The target is a bacterial protein containing an NADPH-dependent FMN reductase-like domain, and the binder is a 126-residue nanobody.

Target sequence: MQKIEILIGSPRKRGNTFSLAEMLIQNLDKEKTISDTTYLYDFEIKPCNDCRACKKGKMECVIDDDMKEICQRLENSDIIIIGTPIYWFGPSAKTKLMLDRFRPYFANKKLAGKMASLLLPSGTGKPDCDLTIEMFKRSFEALGIKYIGAVTAKAFDIGEAGKDKNAIASIVELSAQIN

Starting nanobody: EVQLLESGGGLVQAGDSLRLSCAASGRTPSLNWMGWFRQAPGKEREFVAAIQLDFGTTYYADSVKGRFTISRDNAKNTVYLQMNSLKPEDTAIYYCAAGTSWTYYLSSSSGWKSYWGQGTQVTVSS

The two are predicted to dock like this:
Amino acid sequence: MQKIEILIGSPRKRGNTFSLAEMLIQNLDKEKTISDTTYLYDFEIKPCNDCRACKKGKMECVIDDDMKEICQRLENSDIIIIGTPIYWFGPSAKTKLMLDRFRPYFANKKLAGKMASLLLPSGTGKPDCDLTIEMFKRSFEALGIKYIGAVTAKAFDIGEAGKDKNAIASIVELSAQIN
Amino acid sequence: EVQLLESGGGLVQAGDSLRLSCAASGRTPSLNWMGWFRQAPGKEREFVAAIQLDFGTTYYADSVKGRFTISRDNAKNTVYLQMNSLKPEDTAIYYCAAGTSWTYYLSSSSGWKSYWGQGTQVTVSS
């Protein structure tokens, strides 16, 4: 059983980011995969404060917040799916807060060898996503995580991601890499 | 916190059907799954069925596949276990469980963001 952690970085629980995740899950083989969903806006994630405590000792972040639970979910997974709307050509603020808190993983390598993919709804689709994709690709490389692609969708209003035929095709292709 | 209330247990004959309910109340963090475990006298607690709340994916123990069906009513924060073709071997205390991460396998000793009901007795006579 491959374990999939799906992180929803949208403030809307039932928006286009969720719709892309739902499409992916519907294309996964439930005999081979099991998944969890984490809604980042339900969690308290304080900013990294550059204390560098995570470079020594246990190589863990010393901030006592909900990022501890998110870390446990990530470390237990085989595949990490990060879904976020595109805000000003980047991920949502909560998604970026989470990414900044991955700093211990550079030292302890606990995410190395895992696979990761992105689900990126945006107002104009793929042209809005290139900077966000590059940021995540470089972040994954630094952490030893294998990037396995992104699904982009032109989706401004709720429900529009499910109508993007290119996004549907990308979901099928991604699911084939996971199954 | 989350409180789980089971109902629907009882005494039935072999071959009968029974429907268990579990209602979640209180402040519900982002629950990911709800499900059922059972414990027969002198045995360890075992998994029966689970449903992922967001996507509706269901999982069953081999011993109950084809006989038991788990379903949900998200508007009422309730899951159901429809138990058909009951056997004396299904006699147990049935516990509702819920949690914020399904990819962690639940055990009777697991405490990580898991919530448990008090149990309801199901007795199947021959």
């Amino acid at each position: 059983m491959q374990k999939i952690e799906i992180l929803i970085g949208s403030p809307r629980k039932r928006g286009n980011t969720f719709s892309l995740a739902e499409m992916l899950i519907q294309n996964l083989d439930k005999e081979k995969t099991i998944s969890d969903t984490t809604y980042l806006y339900d969690f308290e994630i304080k900013p990294c404060n550059d204390c560098r405590a995570c470079k020594k000792g246990k190589m863990e972040c010393v901030i006592d917040d909900d990022m501890k639970e998110i870390c446990q979910r990530l470390e237990n997974s085989d595949i990490i799916i990060i879904g976020t709307p595109i805000y000003w050509f980047g991920p949502s603020a909560k998604t970026k807060l989470m990414l900044d808190r991955f700093r211990p993983y550079f030292a302890n390598k606990k995410l190395a060898g895992k696979m990761a993919s992105l689900l990126l709804p945006s107002g104009t689709g793929k042209p809005d996503c290139d900077l966000t994709i590059e940021m995540f690709k470089r972040s994954f490389e630094a952490l030893g995580i294998k990037y396995i692609g992104a699904v982009t969708a032109k989706a401004f209003d709720i429900g529009e991601a499910g109508k993007d035929k290119n996004a549907i095709a990308s979901i099928v292709e991604l699911s084939a890499q996971i199954n | 916190e989350v409180q789980l209330l089971e109902s629907g247990g009882g005494l039935v004959q072999a071959g009968d059907s029974l429907r268990l309910s579990c209602a979640a109340s209180g402040r519900t963090p982002s629950l990911n799954w709800m499900g059922w475990f059972r414990q027969a006298p002198g045995k360890e607690r075992e998994f029966v069925a689970a449903i992922q709340l967001d996507f509706g994916t269901t999982y069953y123990a081999d011993s109950v596949k084809g006989r038991f069906t788990i379903s949900r009513d998200n508007a009422k924060n309730t899951v159901y276990l429809q138990m058909n073709s009951l056997k004396p071997e299904d006699t147990a205390i049935y516990y509702c469980a819920a949690g914020t991460s399904w990819t962690y396998y639940l055990s009777s000793s697991s405490g990580w963001k898991s919530y448990w009901g008090q149990g309801t007795q199901v007795t199947v006579s021959s």

The site centres on a target strand running through Ile34, Ser35, Asp36 and Thr37. The nanobody's CDR2 reaches the helix bearing target Phe18 and Ile25 on one side, while CDR3 reaches the helix bearing Glu69 and Arg73 on the other. Numbering is sequential along each chain, not an antibody scheme. All structures and binding changes are computed for each variant, not measured. Each trial starts from the best design so far, the incumbent.

The first trial changes glutamine 52 to asparagine in CDR2, and the variant is predicted to bind more strongly than the incumbent. Both amides hydrogen-bond to the backbone of target Ser35. The shorter one may let the loop settle closer, since binder Asp54 gains a hydrogen bond to target Thr37 and binder Phe55 now touches target Ile6. Asn52 is carried forward.

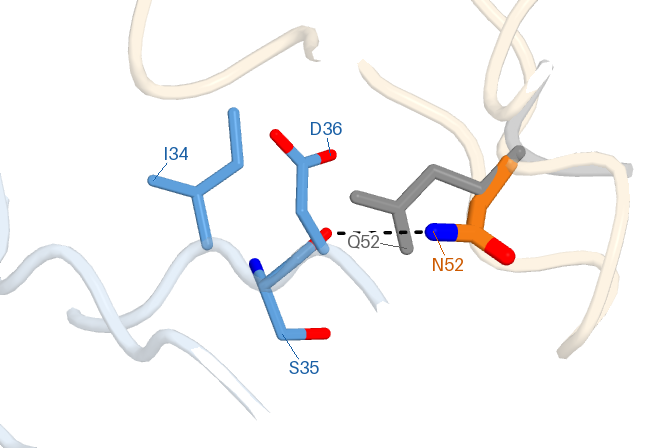
Glutamine 52 to asparagine beside target Ile34, Ser35 and Asp36, with the old side chain gray, the new one orange and target residues blue. The close-ups each come from a single predicted structure, whose polar contacts are dashed; the description keeps to bonds found in a majority of the models.

For proline 29 to phenylalanine in CDR1, the prediction is a loss. Proline has no steady contact, whereas the ring rests on target Asp42 and Phe43. Binder Arg27 gains salt bridges to target Asp66 and Glu69, and binder Ser30 a backbone hydrogen bond to target Arg73. However, binder Asp54 loses its hold on target Arg14, Phe18 and Thr37, which may outweigh those additions. Pro29 stays.

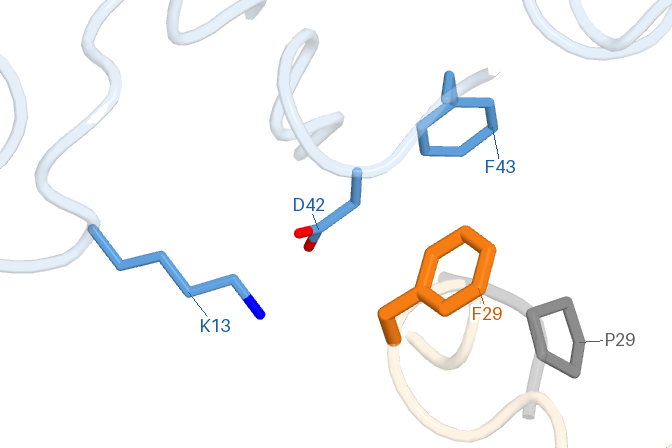
Proline 29 to phenylalanine near target Lys13, Asp42 and Phe43, with the old binder laid onto the new pose.

With tyrosine 59 to histidine in CDR2, estimated affinity is far lower than the incumbent's. Tyrosine lies against target Ile34, and the variant cannot be placed reliably on the target. A smaller, more polar ring probably covers this hydrophobic side chain less well.

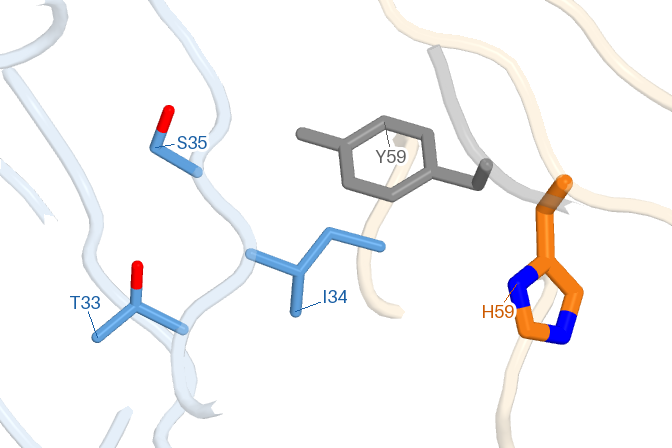
Tyrosine 59 to histidine beside target Thr33, Ile34 and Ser35.

Changing serine 101 to threonine in CDR3 gives a severely compromised binder in the model. Serine hydrogen-bonds to target Asp36; with threonine, no convincing complex emerges. The hydroxyl remains, so the added methyl may be hard to accommodate in this version of the loop.

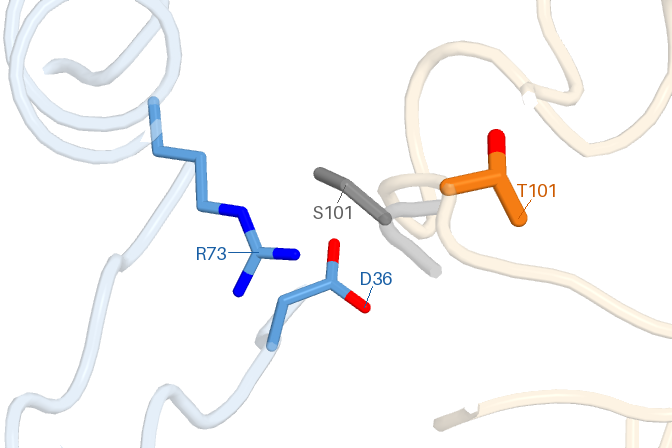
Serine 101 to threonine beside target Asp36 and Arg73.

With aspartate 54 to serine in CDR2, predicted association is favored over the incumbent. Aspartate forms a salt bridge with target Arg14, touches Phe18 and hydrogen-bonds to Thr37 and Tyr39. Serine keeps just the Tyr39 bond, while binder Asn32 gains packing on target Thr37. A neutral side chain may suit this spot because partly burying a carboxylate is costly, even with a salt bridge. Ser54 is carried forward.

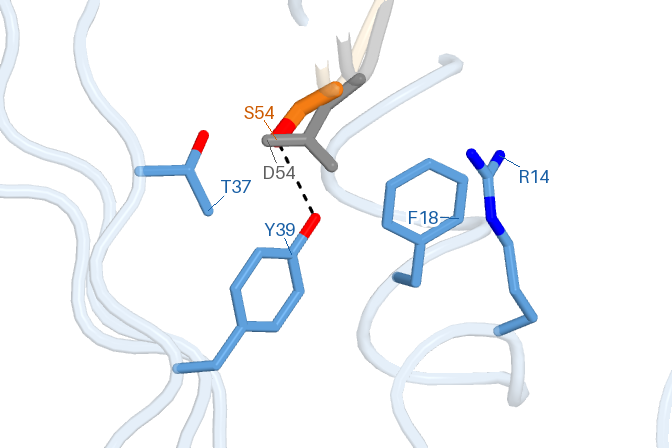
Aspartate 54 to serine among target Arg14, Phe18, Thr37 and Tyr39.

The calculation places lysine 113 to tyrosine, in CDR3, far below the incumbent. The lysine pairs with target Glu69 in the starting design but has no steady contact by now, and the variant finds no dependable binding position. The contacts do not explain this.

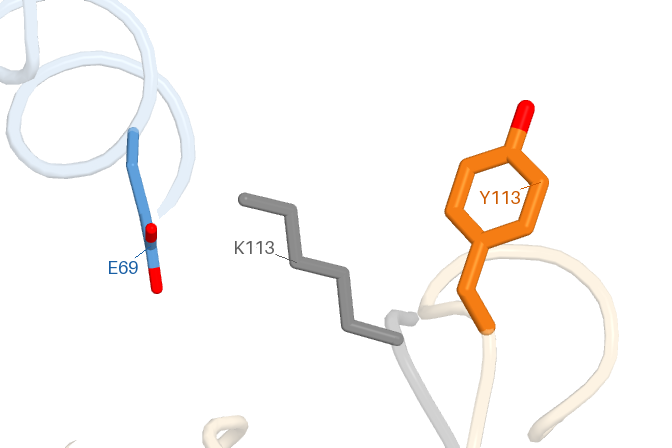
Lysine 113 to tyrosine near target Glu69, with the variant laid onto the earlier design's pose.

The next trial returns to proline 29 to phenylalanine, and the variant is expected to bind more strongly than the incumbent. The ring again adds packing on target Asp42 and Phe43, and binder Arg27 gains a salt bridge to target Asp66. This time nothing is lost elsewhere. The background differs only at binder position 54, suggesting that Ser54 tolerates an arrangement that Asp54 does not. Phe29 is carried forward.

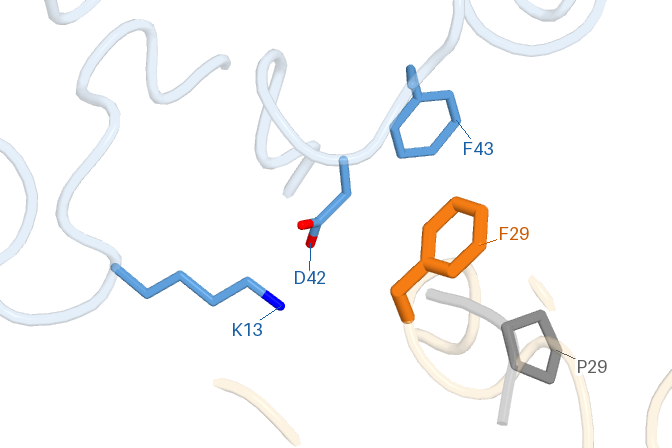
Proline 29 to phenylalanine beside target Lys13, Asp42 and Phe43.

For serine 101 to threonine on this incumbent, the prediction is a large loss. Serine still hydrogen-bonds to target Asp36, and the variant again lacks a reliable placement. The intervening CDR1 and CDR2 replacements do not appear to make room for threonine.

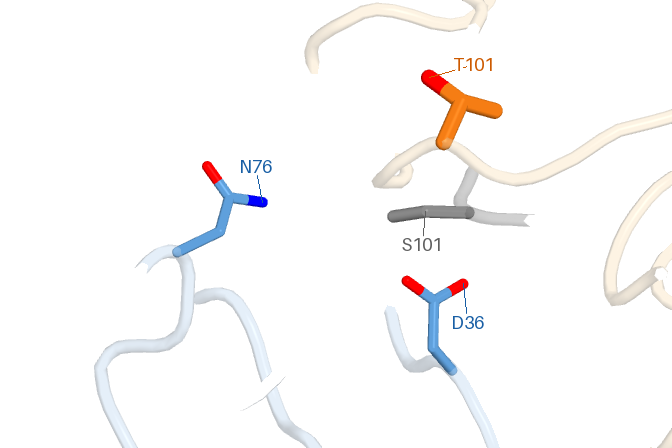
Serine 101 to threonine near target Asp36 and Asn76, with the variant laid onto the earlier design's pose.

Combining serine 101 to threonine, serine 108 to leucine and lysine 113 to glycine, all in CDR3, gives an estimated affinity far below the incumbent's. Of the original residues, only Ser101 steadily touches the target, at Asp36. No credible complex emerges, so the two partners do not offset the threonine, and their own effects are unknown.

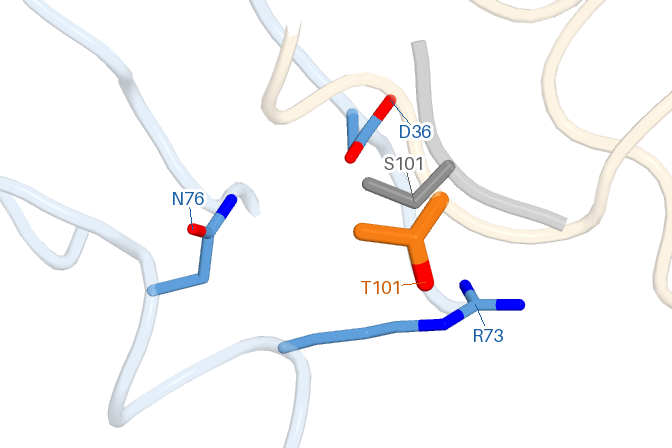
Serine 101 to threonine near target Asp36, Arg73 and Asn76, with the variant laid onto the earlier design's pose.

Combining serine 101 to threonine, tyrosine 105 to leucine and tryptophan 112 to lysine, also in CDR3, gives a greatly improved binder in the model. Thr101 packs against target Asp36 and Arg73 in place of serine's hydrogen bond. Position 105 has no steady contact either way, and Lys112 gives up the tryptophan's packing on target Gln72 and Arg73.

Contacts also shift elsewhere. Binder Trp33 now covers target Ile34 and hydrogen-bonds to Asp36, and binder Tyr59 bonds to the backbone of target Lys30. Binder Thr100 loses its backbone bond to target Arg73, and binder Thr103 its packing on target Lys3 and Ile34. Removing two bulky aromatics may let CDR3 rearrange around the threonine, but no single replacement can take the credit. All three are carried forward.

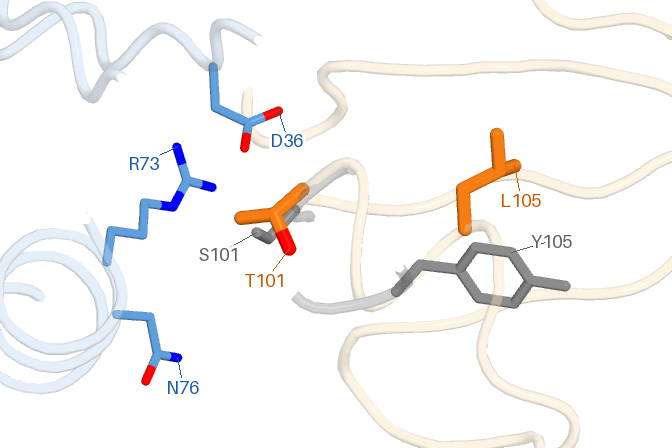
Serine 101 to threonine and tyrosine 105 to leucine, with target Asp36, Arg73 and Asn76.

With serine 30 to alanine, phenylalanine 55 to glutamate and threonine 103 to leucine, one in each CDR, predicted association is strongly disfavored relative to the incumbent. Ala30 keeps the backbone bond to target Arg73, and Leu103 rests on target Lys3, which threonine only grazes. Phe55 fills a largely hydrophobic patch of target Ile6, Phe18, Ala21, Glu22 and Ile25, of which Glu55 reaches only Ile25. Losing that packing and putting a negative charge near Glu22 is the likeliest cause, though it is not tested alone.

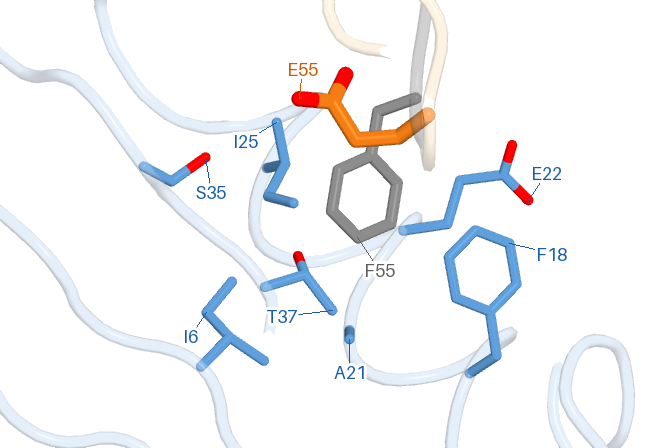
Phenylalanine 55 to glutamate with target Ile6, Phe18, Ala21, Glu22 and Ile25.

The calculation places serine 54 to threonine about level with the incumbent. The hydrogen bond to target Tyr39 gives way to packing on Phe18, Thr37 and Tyr39. This looks like an even trade, consistent with a preference for small neutral side chains here. Ser54 stays.

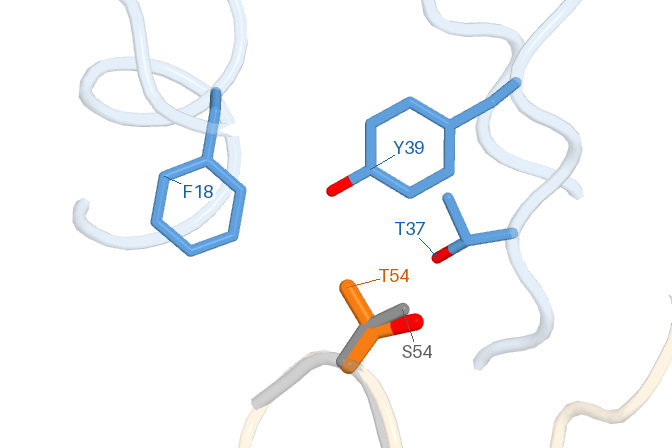
Serine 54 to threonine among target Phe18, Thr37 and Tyr39.

Changing asparagine 32 to arginine in CDR1 is predicted to weaken binding sharply. Asparagine sits against target Asp36 and Thr37 and hydrogen-bonds to the Thr37 backbone, while the arginine variant has no trustworthy placement. Arginine is probably too long for this close fit, despite the acidic neighbor.

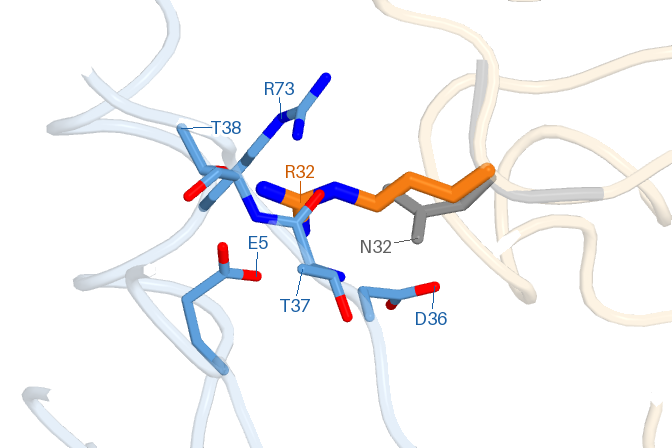
Asparagine 32 to arginine near target Asp36, Thr37 and Arg73, with the variant laid onto the earlier design's pose.

For tryptophan 33 to valine in CDR1, with threonine 100 to asparagine and tryptophan 102 to methionine in CDR3, the prediction is a loss. Val33 retains neither the packing on target Ile34 nor the bond to Asp36. Met102 keeps its backbone bond to Asp36 but packs there instead of on Ile34, which binder Tyr59 also leaves. Asn100 hydrogen-bonds to target Glu69, which threonine merely brushes. That bond seems too little to repay uncovering Ile34, although the replacements cannot be separated.

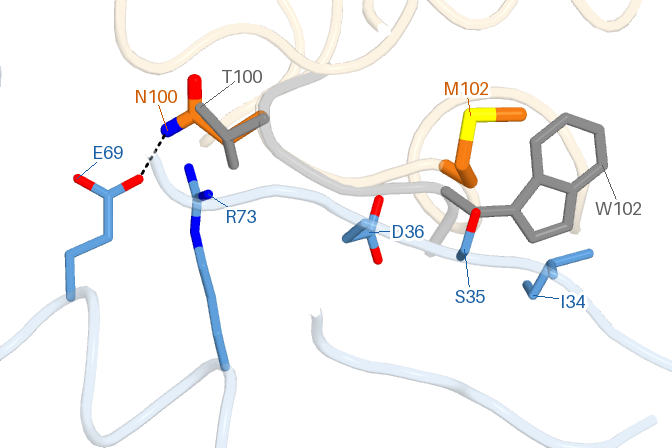
Tryptophan 102 to methionine and threonine 100 to asparagine, with target Ile34, Asp36, Glu69 and Arg73.

With threonine 57 to valine in CDR2, estimated affinity is close to the incumbent's. Both similarly shaped side chains lie against target Lys30, suggesting that the hydroxyl matters little. Binder Tyr59 also picks up a contact with target Met1. Thr57 stays.

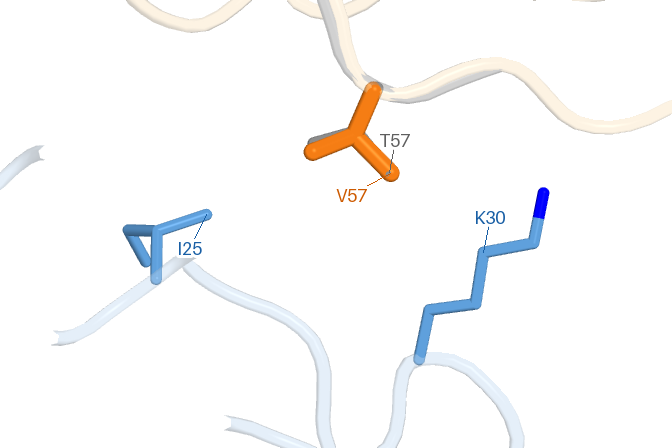
Threonine 57 to valine beside target Ile25 and Lys30.

The best design overall carries Phe29, Asn52, Ser54, Thr101, Leu105 and Lys112. Its modelled interface is confident, and it is predicted to bind far better than the starting nanobody.

Final nanobody: EVQLLESGGGLVQAGDSLRLSCAASGRTFSLNWMGWFRQAPGKEREFVAAINLSFGTTYYADSVKGRFTISRDNAKNTVYLQMNSLKPEDTAIYYCAAGTTWTYLLSSSSGKKSYWGQGTQVTVSS

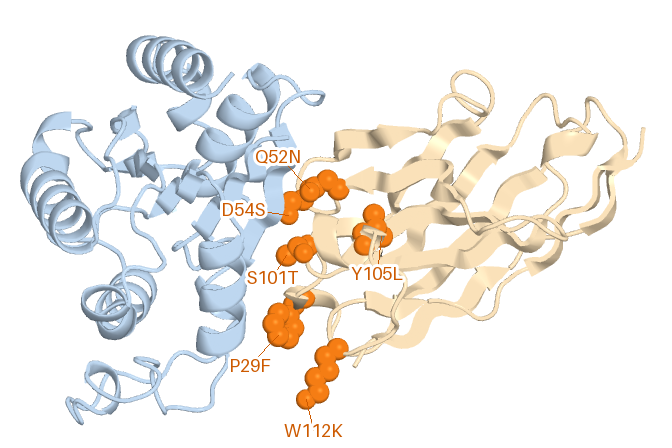
The final complex, with the target pale blue, the binder pale orange and side chains that differ from the start as orange spheres.

The predictions favor a binder that reads the target's exposed strand with short amides: Asn32 at the Thr37 backbone and Asn52 at the Ser35 backbone. Around these they favor aromatics, with binder Trp33, Tyr59 and Trp102 covering target Ile34 and binder Phe55 filling the patch between target Phe18 and Ile25. Binder position 54 suits a small neutral residue, and with serine there, Phe29 usefully extends the interface to target Asp42 and Phe43. Position 57 accepts threonine or valine.

The predictions argue against arginine at binder position 32, histidine at 59, tyrosine at 113 and, less certainly, an acid at 55 or the removal of both tryptophans over target Ile34. Thr101 is favored only in company with Leu105 and Lys112, so these three are best kept together.